Substitutions in a minibinder against ribosomal protein bS6

The binder covered a β-sheet face of the small ribosomal subunit protein bS6 from Desulfuromonadales, together with neighbouring loops. This surface mixed aliphatic and aromatic side chains with charged ones. All structures and effects on binding reported here came from computation rather than experiment.

Target sequence: MRTYENIMIVHPDKVADEYNAVVEKFKGVLTDLNANLLKVDEWGVRKLAYPVKKQGRGSYVLTVFEADPTIIDEYERRLRLDEAVIKFQTVLLEKGFVEEAAAAAEEGANAEEEE

Starting binder, 75 residues: GRRRRFRFRVVGQSRSGLLLLEDEKGDSFLIRLREGVVPDPEEMSEEEFIELIKENLVEVDFEPPDEFLEYLRSQ

The predicted pose of the binder on its target:
């Protein structure tokens, strides 16, 4: 098991329930591939500094997960086939994400301690 | 002055050293720093933040705008 980080840009026409369906789809793909989802950060809809597949906007979604390295090719194949995903990159976190299980629990706690 | 001003803010950040920046026109772009370099722009001066970026920038995968790169070189 190694730790990976994926950043994907979701097509701007996917809004509300359609956007959420894309995010949930790829979380489900990770579960189907026996990955352990550690974190999902949604950075929101952004105006792009350069066009991506002819789009001037997109939604950034960051995902951190643990997985056997052999599933990464299949995960990326599924991303590549989905027209809702206009760009993505997966990187190996060589230093790991030792604190990410605790960070996931802290996301709930942070909601209680916010200012 | 001779120092070009490129105003931007951090609008997303990851533990891998990925930063999502937004310029004053509202245009966003990614930069990647060396793994584990996770700056907190609220806890350092603008000059310290820029120096940290210059020292740790990884030039792969996502191409920042030329204006940003020129700004870094002018610093």
């Amino acid at each position: 098991m190694r730790t990976y980080e994926n950043i994907m840009i979701v097509h701007p026409d996917k809004v509300a329930d359609e956007y959420n369906a894309v995010v949930e789809k790829f979380k489900g793909v990770l579960t189907d591939l026996n990955a352990n989802l550690l974190k999902v950060d949604e950075w929101g809809v952004r105006k792009l500094a350069y066009p991506v597949k002819k789009q001037g906007r997109g939604s950034y979604v960051l995902t951190v997960f643990e997985a056997d390295p052999t599933i990464i090719d299949e995960y990326e194949r599924r991303l590549r086939l989905d027209e809702a995903v206009i760009k993505f990159q997966t990187v190996l976190l060589e230093k790991g994400f030792v604190e990410e299980a605790a960070a996931a629990a802290e996301e709930g706690a942070n909601a209680e301690e916010e200012e | 002055g001779r120092r070009r001003r490129f105003r931007f803010r951090v609008v997303g950040q990851s533990r891998s050293g990925l930063l999502l920046l937004e310029d004053e026109k509202g245009d966003s772009f990614l930069i990647r720093l060396r793994e584990g370099v996770v700056p907190d722009p609220e806890e350092m001066s603008e000059e310290e933040f820029i120096e940290l970026i210059k020292e740790n920038l990884v030039e792969v995968d996502f191409e920042p705008p030329d204006e940003f790169l020129e700004y870094l070189r002018s610093q």

In the starting model, three binder strands and nearby loops met the target's sheet around Ile7, Trp43, Arg46, Tyr60 and Gln89, and its loops around Ala49 and Leu93. Each variant was built on the best design so far, the incumbent, and compared with it.

1. R15A+S16A tied with the incumbent in predicted binding and was not retained. Binder Arg15 had packed against target Phe97 and formed a salt bridge with Glu99, whereas alanine only grazed Val98. Binder Ala16 still touched target Leu93 but lacked the serine's hydrogen bond to Glu5. These polar contacts appeared dispensable, unless the two effects cancelled.

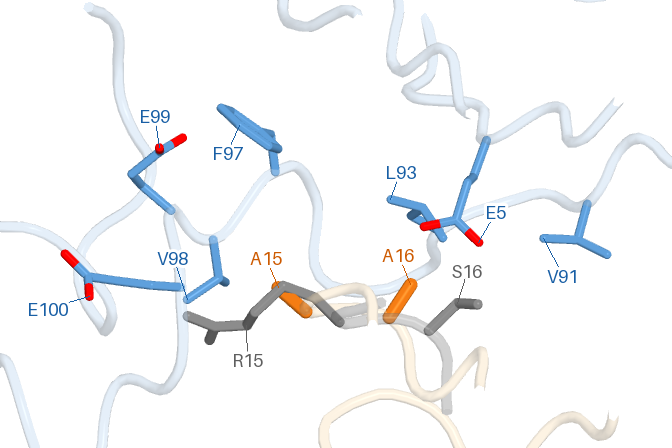
R15A+S16A near target Glu5, Leu93, Phe97 and Glu99, with old side chains in gray, new ones in orange and target residues in blue. Dashes in these pictures mark polar contacts in a single prediction; the text goes by what most predictions agree on, which may be fewer bonds.

2. Q13G+L20R was predicted to be strongly detrimental to binding, and the variant could not be placed with confidence. Binder Gln13 had made little contact, but Leu20, on the second strand, had rested against target Trp43, Arg46 and Tyr60. A positive charge in this largely aromatic site, beside another arginine, was a plausible cause, although glycine may also have loosened the first strand.

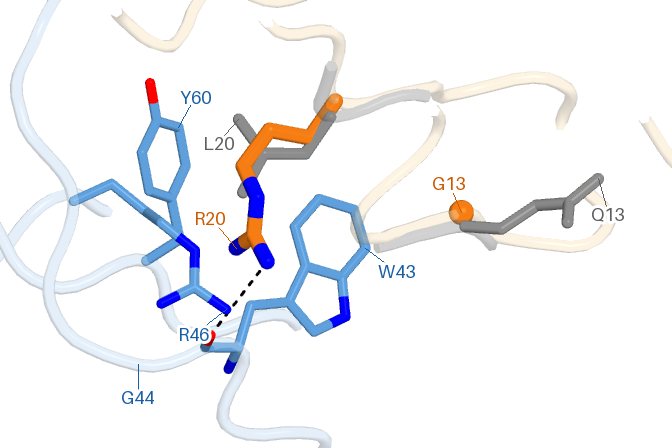
Q13G+L20R with target Trp43, Arg46 and Tyr60.

3. The S28D+R32L variant had lower predicted affinity than the incumbent. On the binder's third strand, Asp28 kept the backbone hydrogen bonds to target Lys47 and Ala49 and added a salt bridge to Arg46. Binder Leu32, however, lost the arginine's hydrogen bond to target Gln89 and its packing against Val91. The new charge pair evidently did not offset the costs.

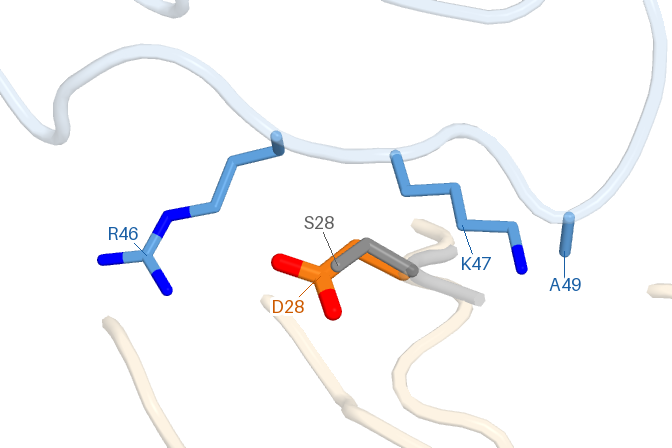
S28D beside target Arg46, Lys47 and Ala49.

4. The G12W+G26Q variant was predicted to be an impaired binder. Binder Trp12 packed against target Asp41 and Trp43, where glycine had hardly reached, while position 26 remained marginal. The pose shifted, separating binder Val11 from target Arg46 and binder Ser14 from target Leu62. The added bulk may have displaced the first strand.

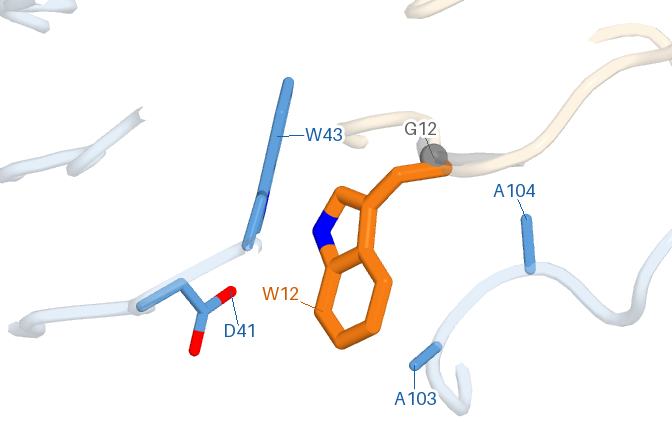
G12W near target Asp41 and Trp43, with the old binder superimposed on the new pose.

5. With F29Y+D61Q, the predicted advantage went to the incumbent. Binder Tyr29 packed against target Ala49 as phenylalanine had. In the loop, binder Gln61 kept a hydrogen bond to target Gln89 but no longer packed against it, and binder Phe62 exchanged target Ile7 for Ile9. These small changes did not clearly explain the result.

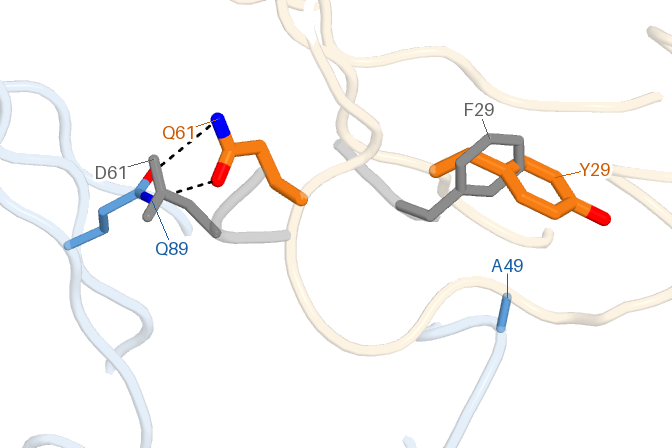
F29Y+D61Q with target Ala49 and Gln89, the old binder superimposed on the new pose.

6. L30A+E35P was detrimental to modelled binding. Binder Leu30 had bridged target Ile7 and Tyr60, which alanine was too short to do. Binder Glu35 had lain along target Leu93, Glu94 and Lys95, hydrogen-bonding to the backbone of the latter two; proline made no lasting contact. The pose shifted, and binder Glu22 lost its salt bridge to target Arg46. Either substitution could have been responsible.

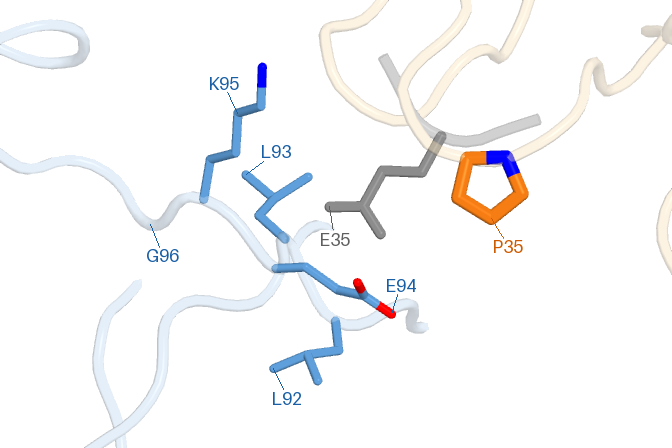
E35P beside target Leu93, Glu94 and Lys95.

7. Computed affinity was lower for L20V+K25W than for the incumbent. Binder Val20 still met target Trp43 and Tyr60 but fell short of Arg46, suggesting that it underfilled the site. Binder Trp25, like the lysine before it, only brushed target Lys47, so the large ring added little interface.

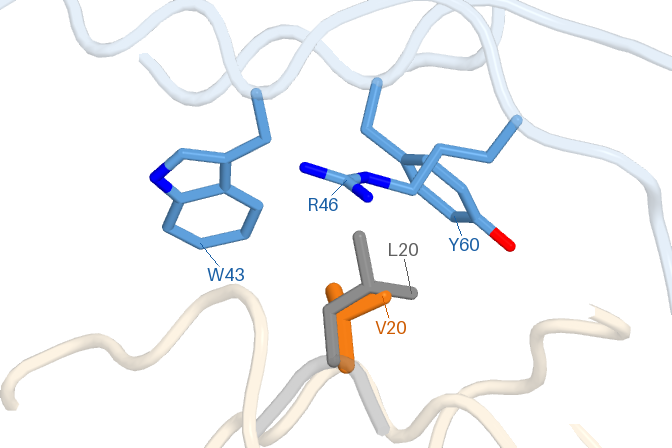
L20V with target Trp43, Arg46 and Tyr60.

8. R15A+E59A gave a predicted improvement and became the incumbent. Binder Ala15 gave up the contacts with target Phe97 and Glu99, and position 59 had no persistent contact before or after. The contacts therefore did not explain the gain. Because R15A had also appeared in the tie of variant 1, it could not be credited alone.

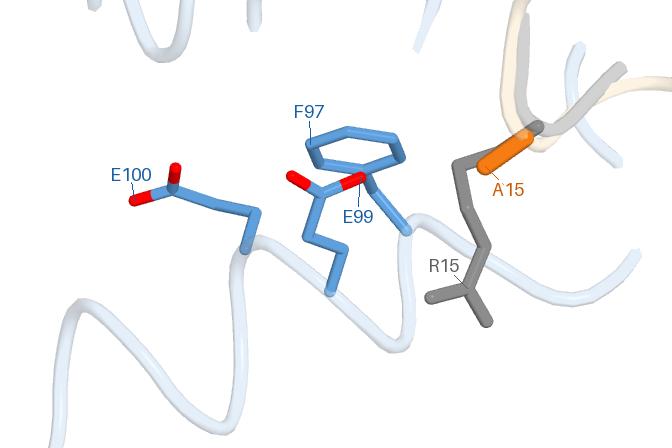
R15A near target Phe97 and Glu99.

9. Against the new incumbent, L20F+D27P was at a large predicted disadvantage. Binder Phe20 reached the same three target residues as leucine. Binder Pro27 packed against target Leu48 and Ala49 but forfeited the aspartate's salt bridge to Lys47, and binder Ser28 lost a hydrogen bond to that lysine's backbone. Proline may have distorted the third strand, or the larger ring may have fitted poorly.

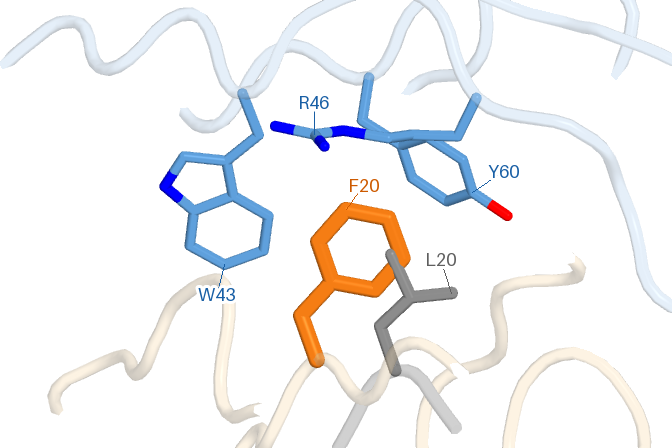
L20F with target Trp43, Arg46 and Tyr60.

10. For predicted binding, D27E+E35V was highly unfavorable. Binder Glu27 preserved the aspartate's packing and its salt bridge to target Lys47. Binder Val35, unable to form side-chain hydrogen bonds, lost the hold on target Leu93 through Lys95, and the pose moved. That loss was the more visible explanation, though a longer side chain at 27 may also have strained the fit.

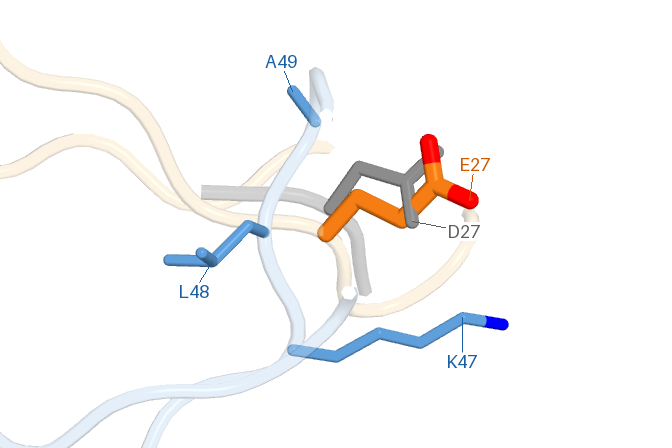
D27E beside target Lys47, Leu48 and Ala49.

11. The predicted affinity of L18F+F62Y was about the same as the incumbent's, and it was not adopted. Binder Phe18 kept target Ile7 and traded Trp43 for Gln89 and Val91. Binder Tyr62 kept target Lys87 but left Ile7 and Gln89. The ring at 18 may have compensated by covering surface that position 62 had vacated.

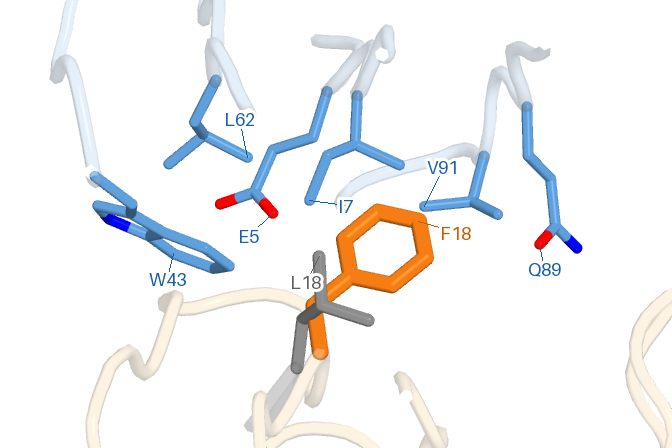
L18F among target Ile7, Trp43, Gln89 and Val91.

12. L20R+E22G was modelled as a severely impaired binder, with no reliable placement on the target. It removed both the leucine's packing and the salt bridge from binder Glu22 to target Arg46. Both variants carrying L20R had now behaved this way, consistent with a poor tolerance for positive charge at that site.

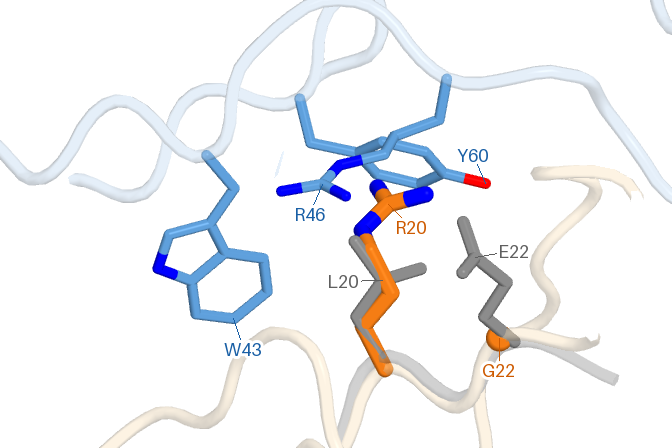
L20R+E22G superimposed on the earlier design's pose, with target Trp43, Arg46 and Tyr60.

13. The prediction favored the incumbent over F29L+E63Y by a wide margin. Binder Leu29 only skimmed target Ala49 and Tyr50, where phenylalanine had packed against Ala49. At binder position 63, tyrosine exchanged a faint contact with target Tyr50 for one with Lys87. Losing the flat ring may have mattered, but the contact changes were modest for so large an effect.

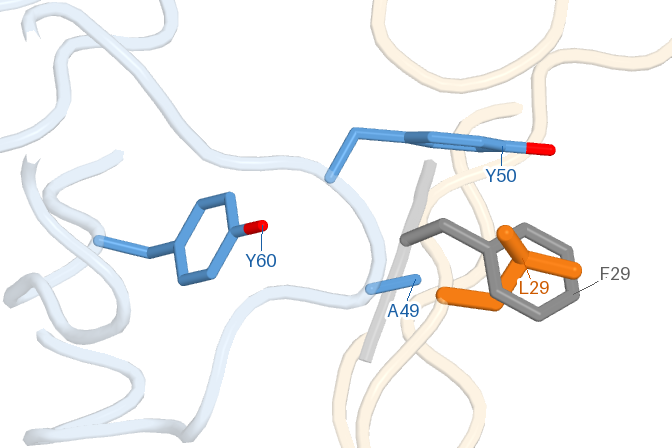
F29L near target Ala49, Tyr50 and Tyr60.

14. E35R+F62Y was detrimental to predicted binding. Binder Arg35 touched target Leu93 and hydrogen-bonded to the Gly96 backbone, but lost the bonds to Glu94 and Lys95. Unlike a carboxylate, its side chain could not accept hydrogen bonds from backbone amides. Binder Tyr62 bonded to target Gln89 but left Ile7 and Lys87, this time with no ring at 18 to compensate.

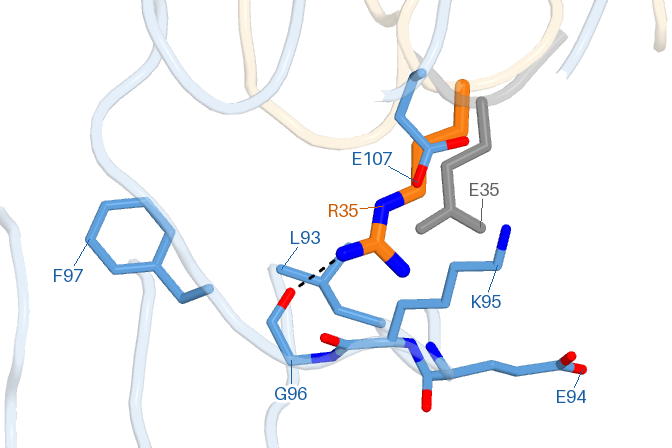
E35R beside target Leu93 through Gly96, with the old binder superimposed on the new pose.

15. Modelled affinity fell with S28A+F62M. Binder Ala28 retained the backbone pairing with target Lys47 and Ala49 and packed against Arg46, but lacked the hydroxyl that had bonded to the Lys47 backbone. Binder Met62 scarcely reached target Gln89 and lost Ile7 and Lys87, suggesting that a flexible chain was a poor replacement for the ring.

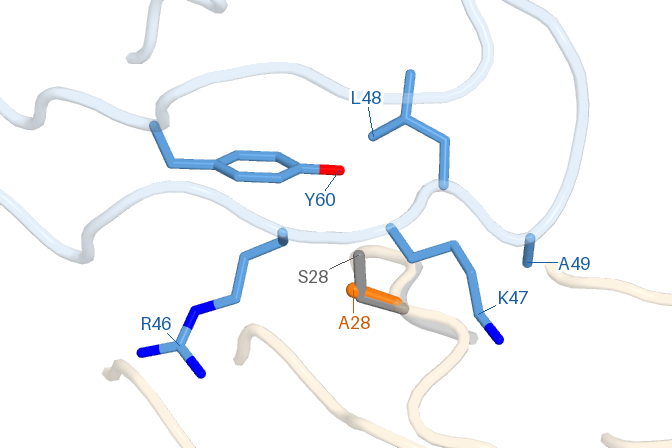
S28A with target Arg46, Lys47 and Ala49.

16. V60S+E63P produced an improved binder in the prediction and became the incumbent. Binder Pro63 gained a backbone hydrogen bond to target Tyr50, while Ser60 lightly touched target Gln89. Elsewhere, binder Ser14 gained packing against target Trp43, and binder Ser28 against Arg46. Proline restricts the backbone and may have steadied the loop carrying binder Phe62, although neither substitution was tested alone.

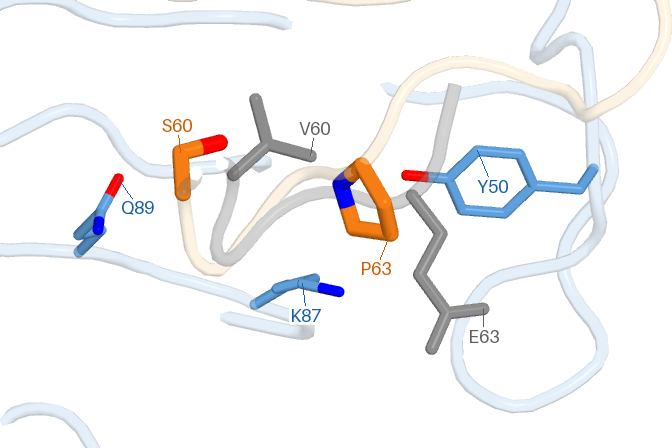
V60S+E63P with target Tyr50, Lys87 and Gln89.

17. F29M+F62Q left the incumbent with a large advantage in computed binding. In that incumbent, binder Phe62 packed against target Ile7, Ile9, Lys87, Phe88 and Gln89; polar glutamine retained only Lys87. Binder Met29 made little contact with target Ala49, and binder Asp61 lost its backbone bond to target Lys87. Removing both rings probably stripped away important nonpolar packing.

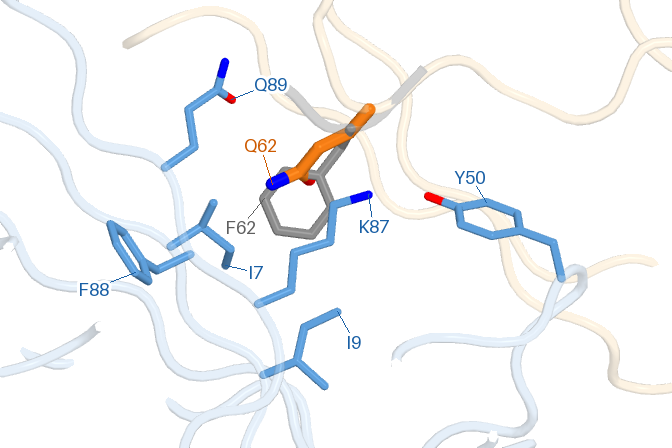
F62Q among target Ile7, Ile9, Lys87, Phe88 and Gln89.

18. L18V+E35N was predicted to weaken binding. Binder Val18 retained target Ile7 and Trp43, but binder Asn35 only grazed target Leu93 through Lys95 and lost the hydrogen bonds to their backbone. A shorter, uncharged side chain apparently could not stand in for glutamate, though a contribution from the smaller valine was not excluded.

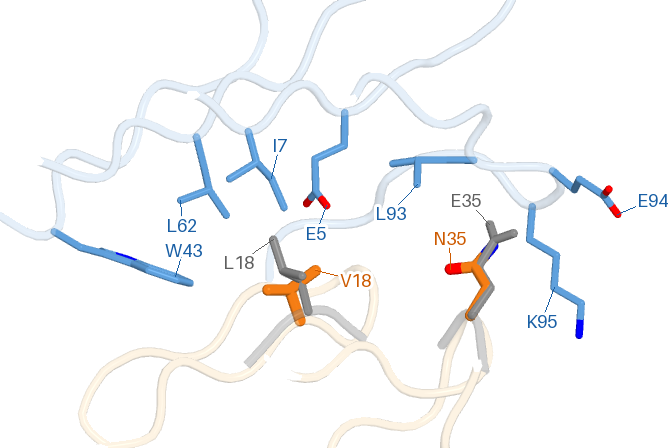
L18V+E35N with target Ile7, Trp43 and Leu93 through Lys95.

The best design was variant 16, carrying R15A+E59A+V60S+E63P. Its interface was modelled with confidence, and its predicted binding was far better than that of the starting binder.

Final sequence: GRRRRFRFRVVGQSASGLLLLEDEKGDSFLIRLREGVVPDPEEMSEEEFIELIKENLVASDFPPPDEFLEYLRSQ

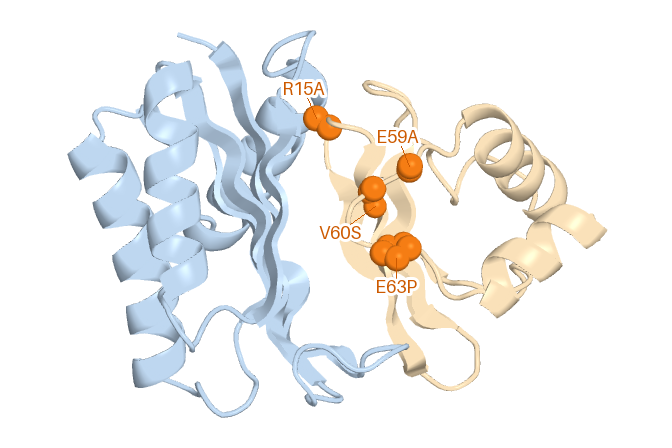
The final complex, with the target in pale blue, the binder in pale orange and the side chains that differ from the start as orange spheres.

Because substitutions came in pairs, preferences at single positions remained inferences. On the target's sheet, the predictions favored nonpolar side chains: binder Leu18 against Ile7 and Trp43, Leu20 against Trp43, Arg46 and Tyr60, and Leu30 against Tyr60. They also favored two rings, binder Phe29 on target Ala49 and binder Phe62 on the patch around target Ile7, Ile9 and Lys87 through Gln89. Of the variants altering these positions, only L18F+F62Y held level.

Around this core, the favored polar contacts joined binder Glu22 to target Arg46, binder Asp27 to target Lys47, and binder Arg32 to target Glu5 and Gln89. Binder Ser28 paired with the backbone of target Lys47 and Ala49, and binder Glu35 held the backbone of target Glu94 and Lys95; every variant replacing either ranked lower. The predicted gains came from the binder's loops, including Pro63 beside target Tyr50, and did not require the salt bridge from binder Arg15.

The predictions argued against positive charge at binder position 20, bulk at 12, proline at 27, non-aromatic residues at 29 and 62, and loss of the carboxylate at 35. Overall, they favored preserving the nonpolar core and its polar anchors while adjusting the loops around them.